Substitutions in a nanobody against a Gemmiger formicilis GTPase

The target was a G3E family GTPase from Gemmiger formicilis, possibly a single domain of it.

Target sequence: MFTSWGHETAHKYSHDELESILTTLDSGEYGAVLRAKGIVDGGDTWYEFDMVPGEHEIRTCGPDVTGKVCVIGSQLKEHEVEELFHA

Starting nanobody, numbered sequentially along the chain: QVQLQESGGGLVQAGGSLRLSCAASGTVSSINEVGWYRQAPGKERELVAGINWIDATEYADSVKSRFTISRDNAKNTVYLQMNSLKPEDTAVYYCAARRFGSKEFGYWGQGTQVTVSS

Predicted starting complex, target first:
Amino acid sequence: MFTSWGHETAHKYSHDELESILTTLDSGEYGAVLRAKGIVDGGDTWYEFDMVPGEHEIRTCGPDVTGKVCVIGSQLKEHEVEELFHA
Amino acid sequence: QVQLQESGGGLVQAGGSLRLSCAASGTVSSINEVGWYRQAPGKERELVAGINWIDATEYADSVKSRFTISRDNAKNTVYLQMNSLKPEDTAVYYCAARRFGSKEFGYWGQGTQVTVSS
């Protein structure tokens, strides 16, 4: 059984910021994360990302109406995840 | 706002199959998760299956391997394929949705009756 946190975000993320966020999620600091996925505004471009334990990918993509992020796992520290994403 | 419309309910013999559809309209881009709930007479409403924005699914133990939830984003429609139906599956089935940022299913359809005869 999973729990999920999903949020819209107006924050603009650099590639380096996304790398840092995904690495932090993979550390287990905010609960046992099983998957994270999102499409977000990066300023000059948009990014989509996908993360599973031990690996992640960040790709450029076309824009969406608003940024969206979802994190799935067990015993997620949802407030801290929200703050990590600046959501 | 979000509106949900269920279809596909009906009467079926035990062992049969039905496919339920939940068509969403309105501000559909705000929906994080769609779920199917059911309520039999005199019982509490229970979650049957759910699917979220990134296609993570969940199922009640009583329906695992028999029911499959899926989504067609082009049609803003979520399906519940119900196979190997049992009389115990008889209930009103409700489609429900929750938005990004919400933990509660705040949007509900009117329900569709599923009756499984023995």

All structures and binding changes here were predicted by modelling each variant's interface, and none was measured.

Design 1. N52V replaced an asparagine in the nanobody's CDR2 that only grazed target residues S4, C70 and I72. Predicted binding was improved, and this became the parent sequence. The valine rested against the target's F2 and I72, while nanobody E58 reached target M1 and nanobody R98 formed a hydrogen bond to the backbone of target S4. A small hydrophobic side chain probably suited these nonpolar neighbors better than an amide did.

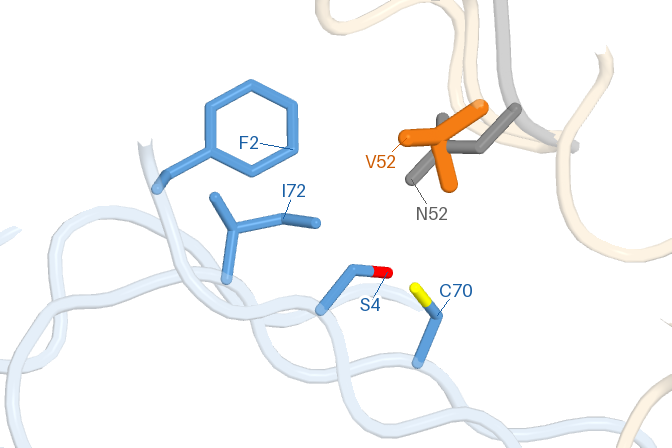
N52V is shown with target F2, S4, C70 and I72, with the old side chain in gray, the new one in orange and target residues in blue. These views use one predicted model apiece and draw its polar contacts as dashes; the text counts only contacts that most of the models share.

Design 2. A56L enlarged a CDR2 alanine that lay against the target's F2 and I72. The variant was predicted to bind worse and was set aside. Leucine kept only the I72 contact, and the nanobody also lost the contacts of V52 with target F2 and I72 and of E58 with target M1. The extra bulk may have pushed the target's N-terminus away from the loop.

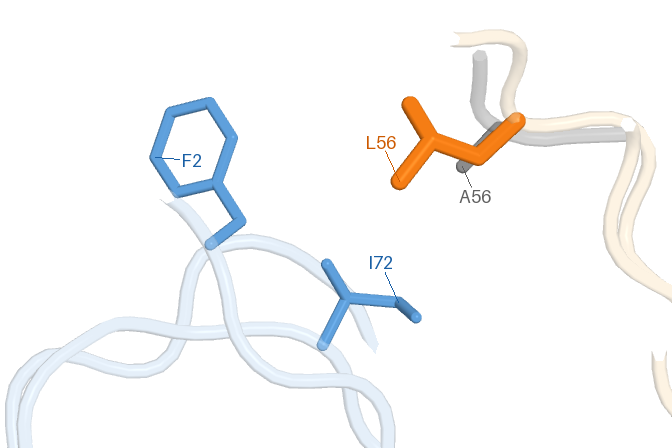
A56L is shown with target F2 and I72.

Design 3. G101A added a methyl group to a CDR3 glycine whose backbone was hydrogen-bonded to the backbone of target G6. Predicted binding was sharply reduced, so the glycine stayed. The model could no longer place the nanobody reliably, leaving no contacts to inspect. Alanine can make the same backbone bond in principle, which suggests that the site lacked room or required a conformation easiest for glycine.

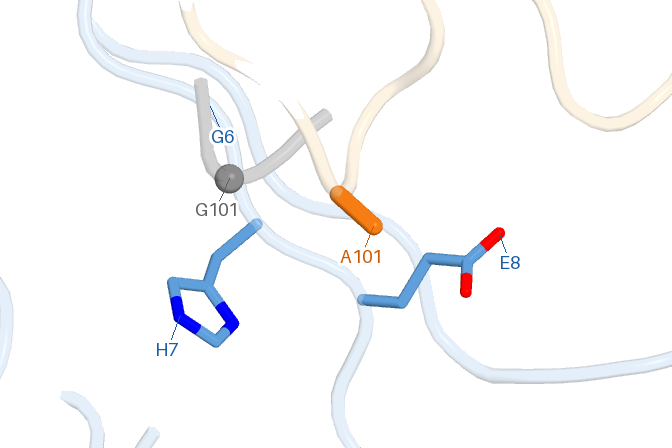
G101A is shown with target G6, H7 and E8.

Design 4. K103R exchanged a CDR3 lysine that formed a salt bridge with E78, on a helix of the target. Predicted binding was essentially unchanged, and the parent sequence was retained. Arginine made the same bridge, so either long, positively charged side chain apparently served.

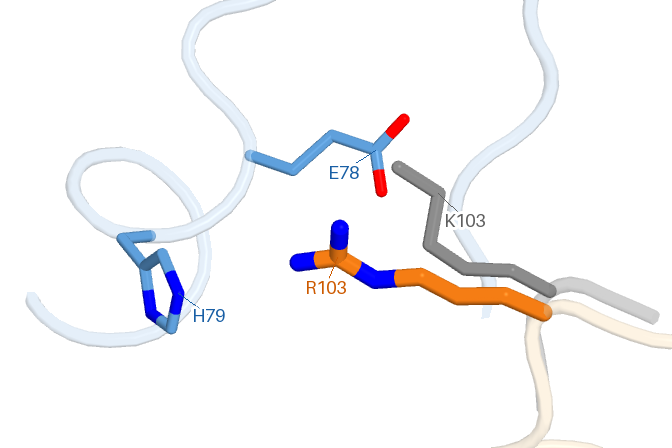
K103R is shown with target E78 and H79.

Design 5. Y59I and F100G were made together. In CDR2, Y59 had only brushed target M1, whereas F100 in CDR3 lay across target G6, H7, E8 and K68. This design was expected to be a much weaker binder and was dropped. No dependable binding arrangement emerged. Removing the well-engaged phenyl ring seemed the likelier cause, although the pairing left each substitution's share unknown.

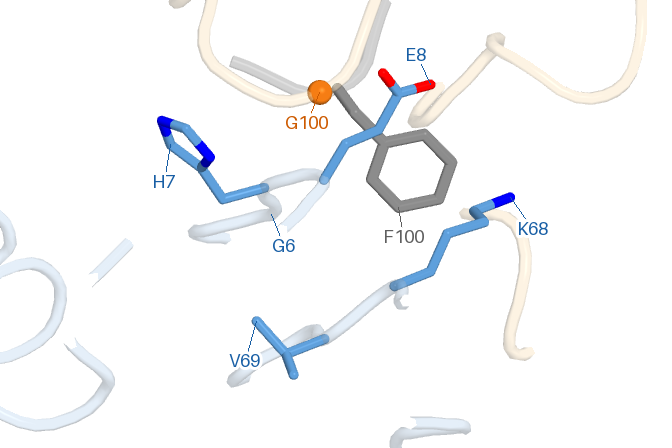
F100G is shown with target G6, H7, E8, K68 and V69.

Design 6. N32L and I54D changed CDR1 and CDR2, respectively. N32 had made only faint contact with target S4, W5, G6 and C70, while I54 sat against target R35, K37, C70 and I72. The pair was predicted to bind better and became the parent sequence. L32 settled against target G6 and C70. D54 formed a salt bridge with target R35 and still touched K37 and I72, but not C70. Nanobody V52 gained contact with target S4 and nanobody W53 with target K37, while E58 lost the target's M1. Better nonpolar packing, the new charge pair or both could have explained the gain.

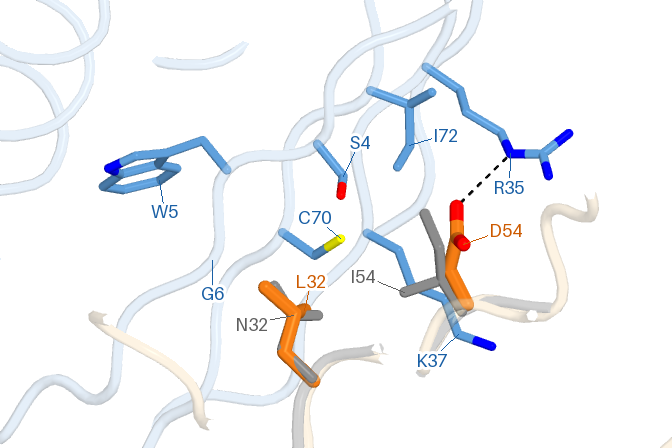
I54D and N32L are shown with target S4, W5, G6, R35, K37, C70 and I72.

Design 7. W53S was combined with R98L. The CDR2 tryptophan had covered target K37, G38, I39, K68 and C70, and the CDR3 arginine had hydrogen-bonded to target S4, including its backbone. Predicted binding was greatly reduced, and neither substitution was kept. The model found no convincing complex. Losing a broad aromatic surface and a polar anchor at once was plausibly too much, but their effects could not be separated.

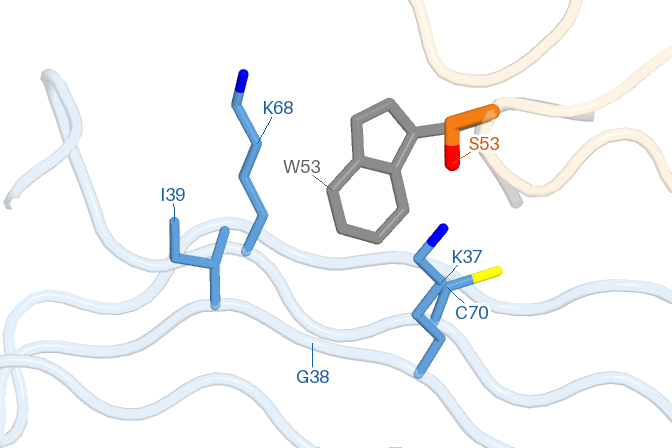
W53S is shown with target K37, G38, I39, K68 and C70, with the variant laid onto the parent's pose.

Design 8. W53E put an acid in place of the same tryptophan, which spanned target K37, G38, I39, K68 and C70. The design was predicted to bind worse, so tryptophan remained. Glutamate made only glancing contact with target K37 and C70. Nanobody D54 and D55 gained salt bridges to target K37 and R35, respectively, but D54 lost its packing against K37 and I72. Despite the nearby lysines, this patch seemed to reward broad nonpolar coverage more than added charge pairs.

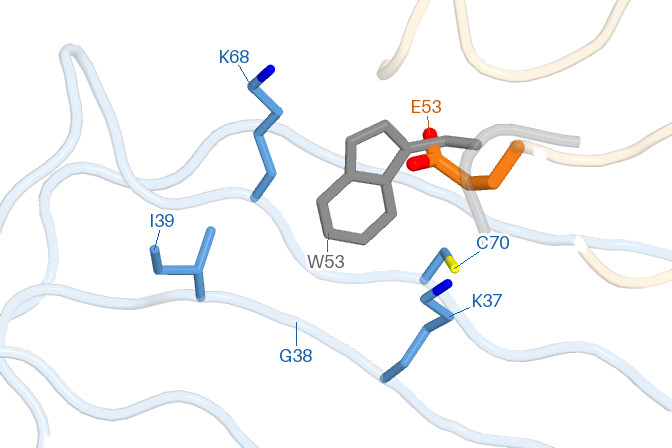
W53E is shown with target K37, G38, I39, K68 and C70.

Design 9. S30E altered a CDR1 serine that just skimmed target E8. Predicted binding stayed about level, and the parent sequence stood. The glutamate had no persistent contact with the target, so it could presumably point into solvent and avoid the like charge of E8.

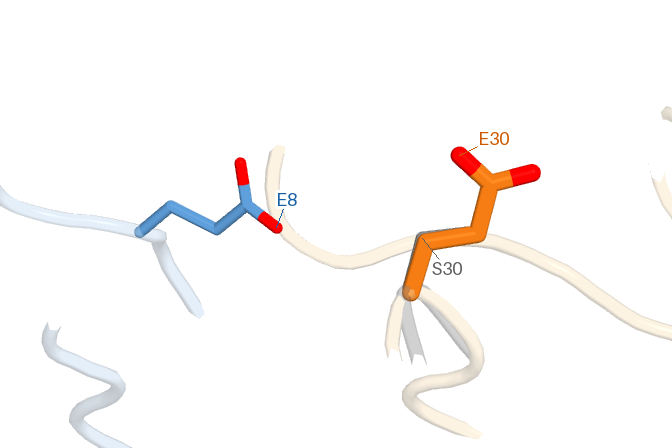
S30E is shown with target E8.

Design 10. S29T was paired with K103R. In CDR1, S29 had a backbone hydrogen bond with target K68, and K103 had its salt bridge with target E78. Predicted binding was again about unchanged, and the pair was not adopted. Both interactions survived, as might be expected when each replacement preserves the chemistry of the original.

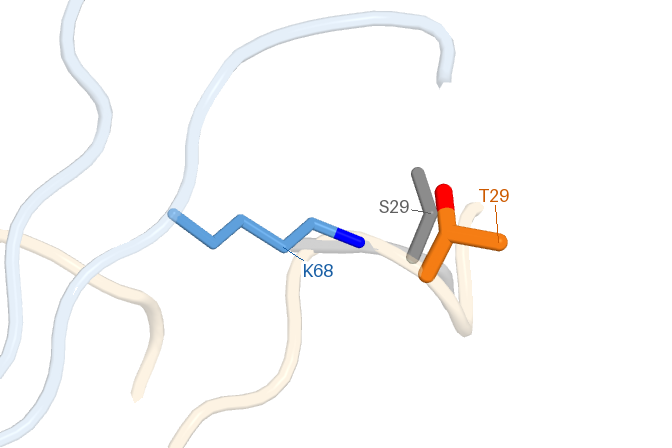
S29T is shown with target K68.

Design 11. S30G removed the side chain of the serine at the fringe of target E8. The variant was expected to bind about as well as the parent sequence, which was kept. Glycine stayed in similarly marginal contact with E8. With serine, glutamate and glycine performing alike, this side chain probably contributed little.

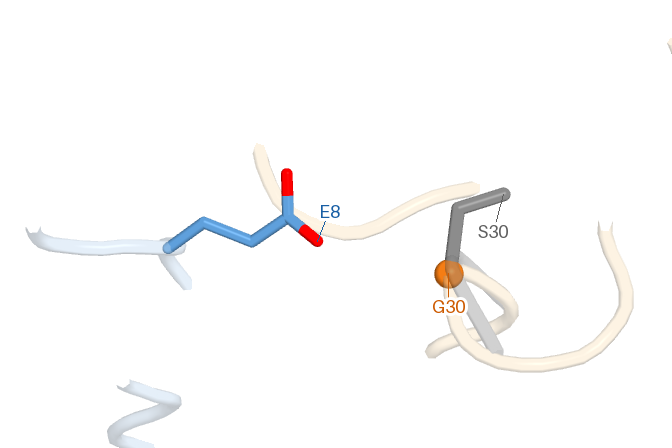
S30G is shown with target E8.

Design 12. G101Y placed an aromatic ring on the CDR3 glycine that paired, backbone to backbone, with target G6. It was predicted to bind far worse and was discarded. As with alanine, the nanobody's position became uncertain. Similar results from a small and a large side chain supported the idea that this close approach to the target strand depended on glycine.

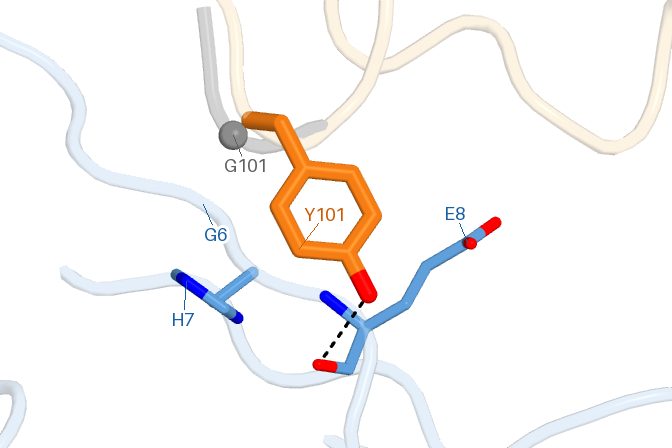
G101Y is shown with target G6, H7 and E8.

Design 13. S29L and A56L introduced leucines in CDR1 and CDR2. S29 had made the backbone hydrogen bond with target K68, and A56 touched target F2 in this parent. A much weaker binder was predicted, and the parent sequence was left as it was. The modelled complex was too uncertain to interpret. A56L alone had been unfavorable in an earlier parent. The larger drop here hinted that leucine also fitted poorly at position 29, though S29L was not tested alone.

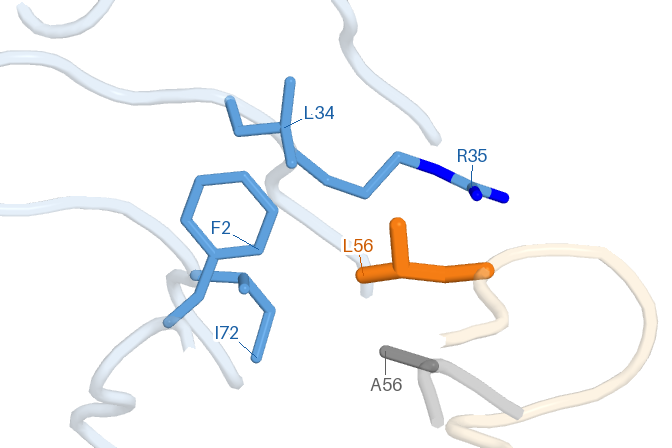
A56L is shown with target F2, L34, R35 and I72.

Design 14. L32Y replaced the CDR1 leucine that nestled against target G6 and C70. Predicted binding was reduced, and leucine was retained. Tyrosine preserved those contacts and also touched and hydrogen-bonded to target S4. However, nanobody R98 lost its hydrogen bonds to S4, and nanobody V52 lost contact with it as well. The larger ring probably gained its interaction by displacing its neighbors.

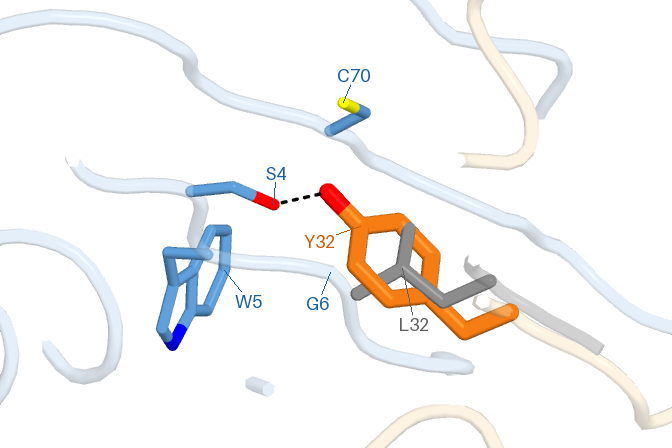
L32Y is shown with target S4, W5, G6 and C70.

Design 15. D54I restored the original CDR2 isoleucine in place of the aspartate, which had a salt bridge with target R35 and touched K37 and I72. This design was expected to be a stronger binder and became the parent sequence. Isoleucine lay against target R35, K37, C70 and I72, although nanobody W53 lost contact with target K37 and nanobody E58 with target F2. Covering C70, I72 and the nonpolar stems of the basic side chains was apparently worth more than the salt bridge. Since this design differed from design 1 only by N32L, it also pointed to the leucine as the source of the gain in design 6.

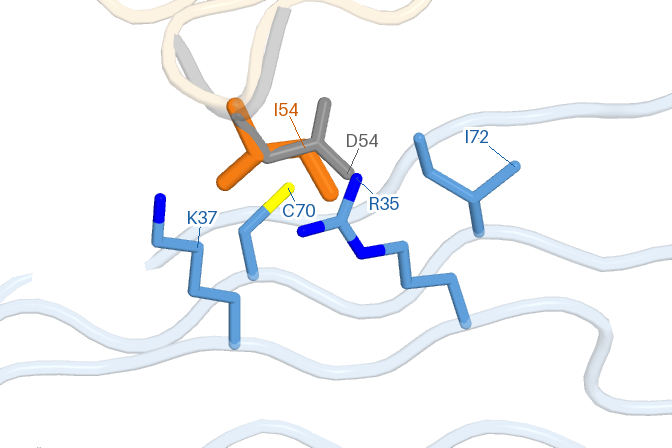
D54I is shown with target R35, K37, C70 and I72.

Design 16. F100L exchanged the CDR3 ring that lay across target G6, H7, E8 and K68 for an aliphatic side chain. It was predicted to bind worse, so phenylalanine stayed. Leucine reached the same residues, but the salt bridge from nanobody K103 to target E78 disappeared. Nanobody V52 shifted from target S4 to F2, while W53 gained the target's V69 and E58 its M1. The flat ring may have fitted the strand better and held CDR3 in position, although the contacts alone did not settle the cause.

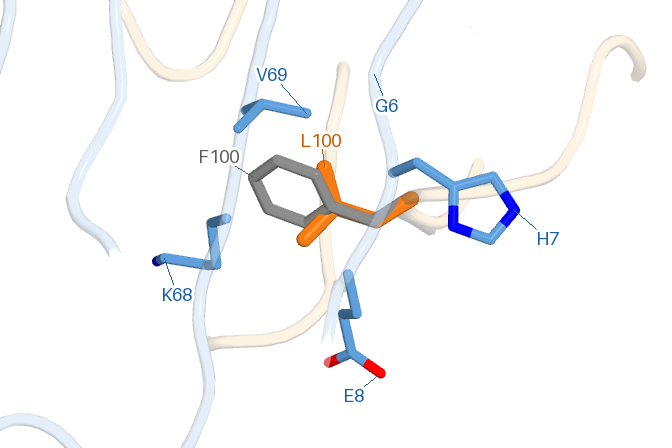
F100L is shown with target G6, H7, E8, K68 and V69.

The best overall was design 15, which carried N32L and N52V. It was predicted to bind far better than the starting nanobody, and its interface was modelled with confidence.

Final sequence: QVQLQESGGGLVQAGGSLRLSCAASGTVSSILEVGWYRQAPGKERELVAGIVWIDATEYADSVKSRFTISRDNAKNTVYLQMNSLKPEDTAVYYCAARRFGSKEFGYWGQGTQVTVSS

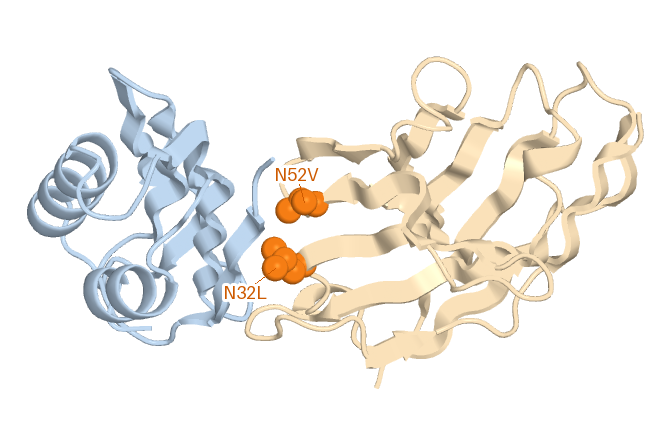
The whole final complex is shown with the target in pale blue, the nanobody in pale orange and the side chains that differ from the start as orange spheres.

For this target, the predictions favored nonpolar coverage of the strands around G6, C70 and I72. On the nanobody, that meant moderately sized aliphatic side chains at L32, V52 and I54, with aromatic rings at W53, over target G38, I39, K68 and C70, and at F100, over target G6 to E8 and K68. They also favored glycine at nanobody position 101, paired with the target backbone, and a small residue at 56.

Polar contacts completed the modelled interface. Serine or threonine served at nanobody position 29 beside target K68, and lysine or arginine at 103 opposite target E78. Nanobody R98 bonded to target S4, though its value was never isolated, and position 30 tolerated both replacements tried. The predictions argued against any side chain at 101, extra bulk at 32 or 56, loss of the rings at 53 or 100, and trading nonpolar contact at 53 or 54 for acids near the target's R35 and K37.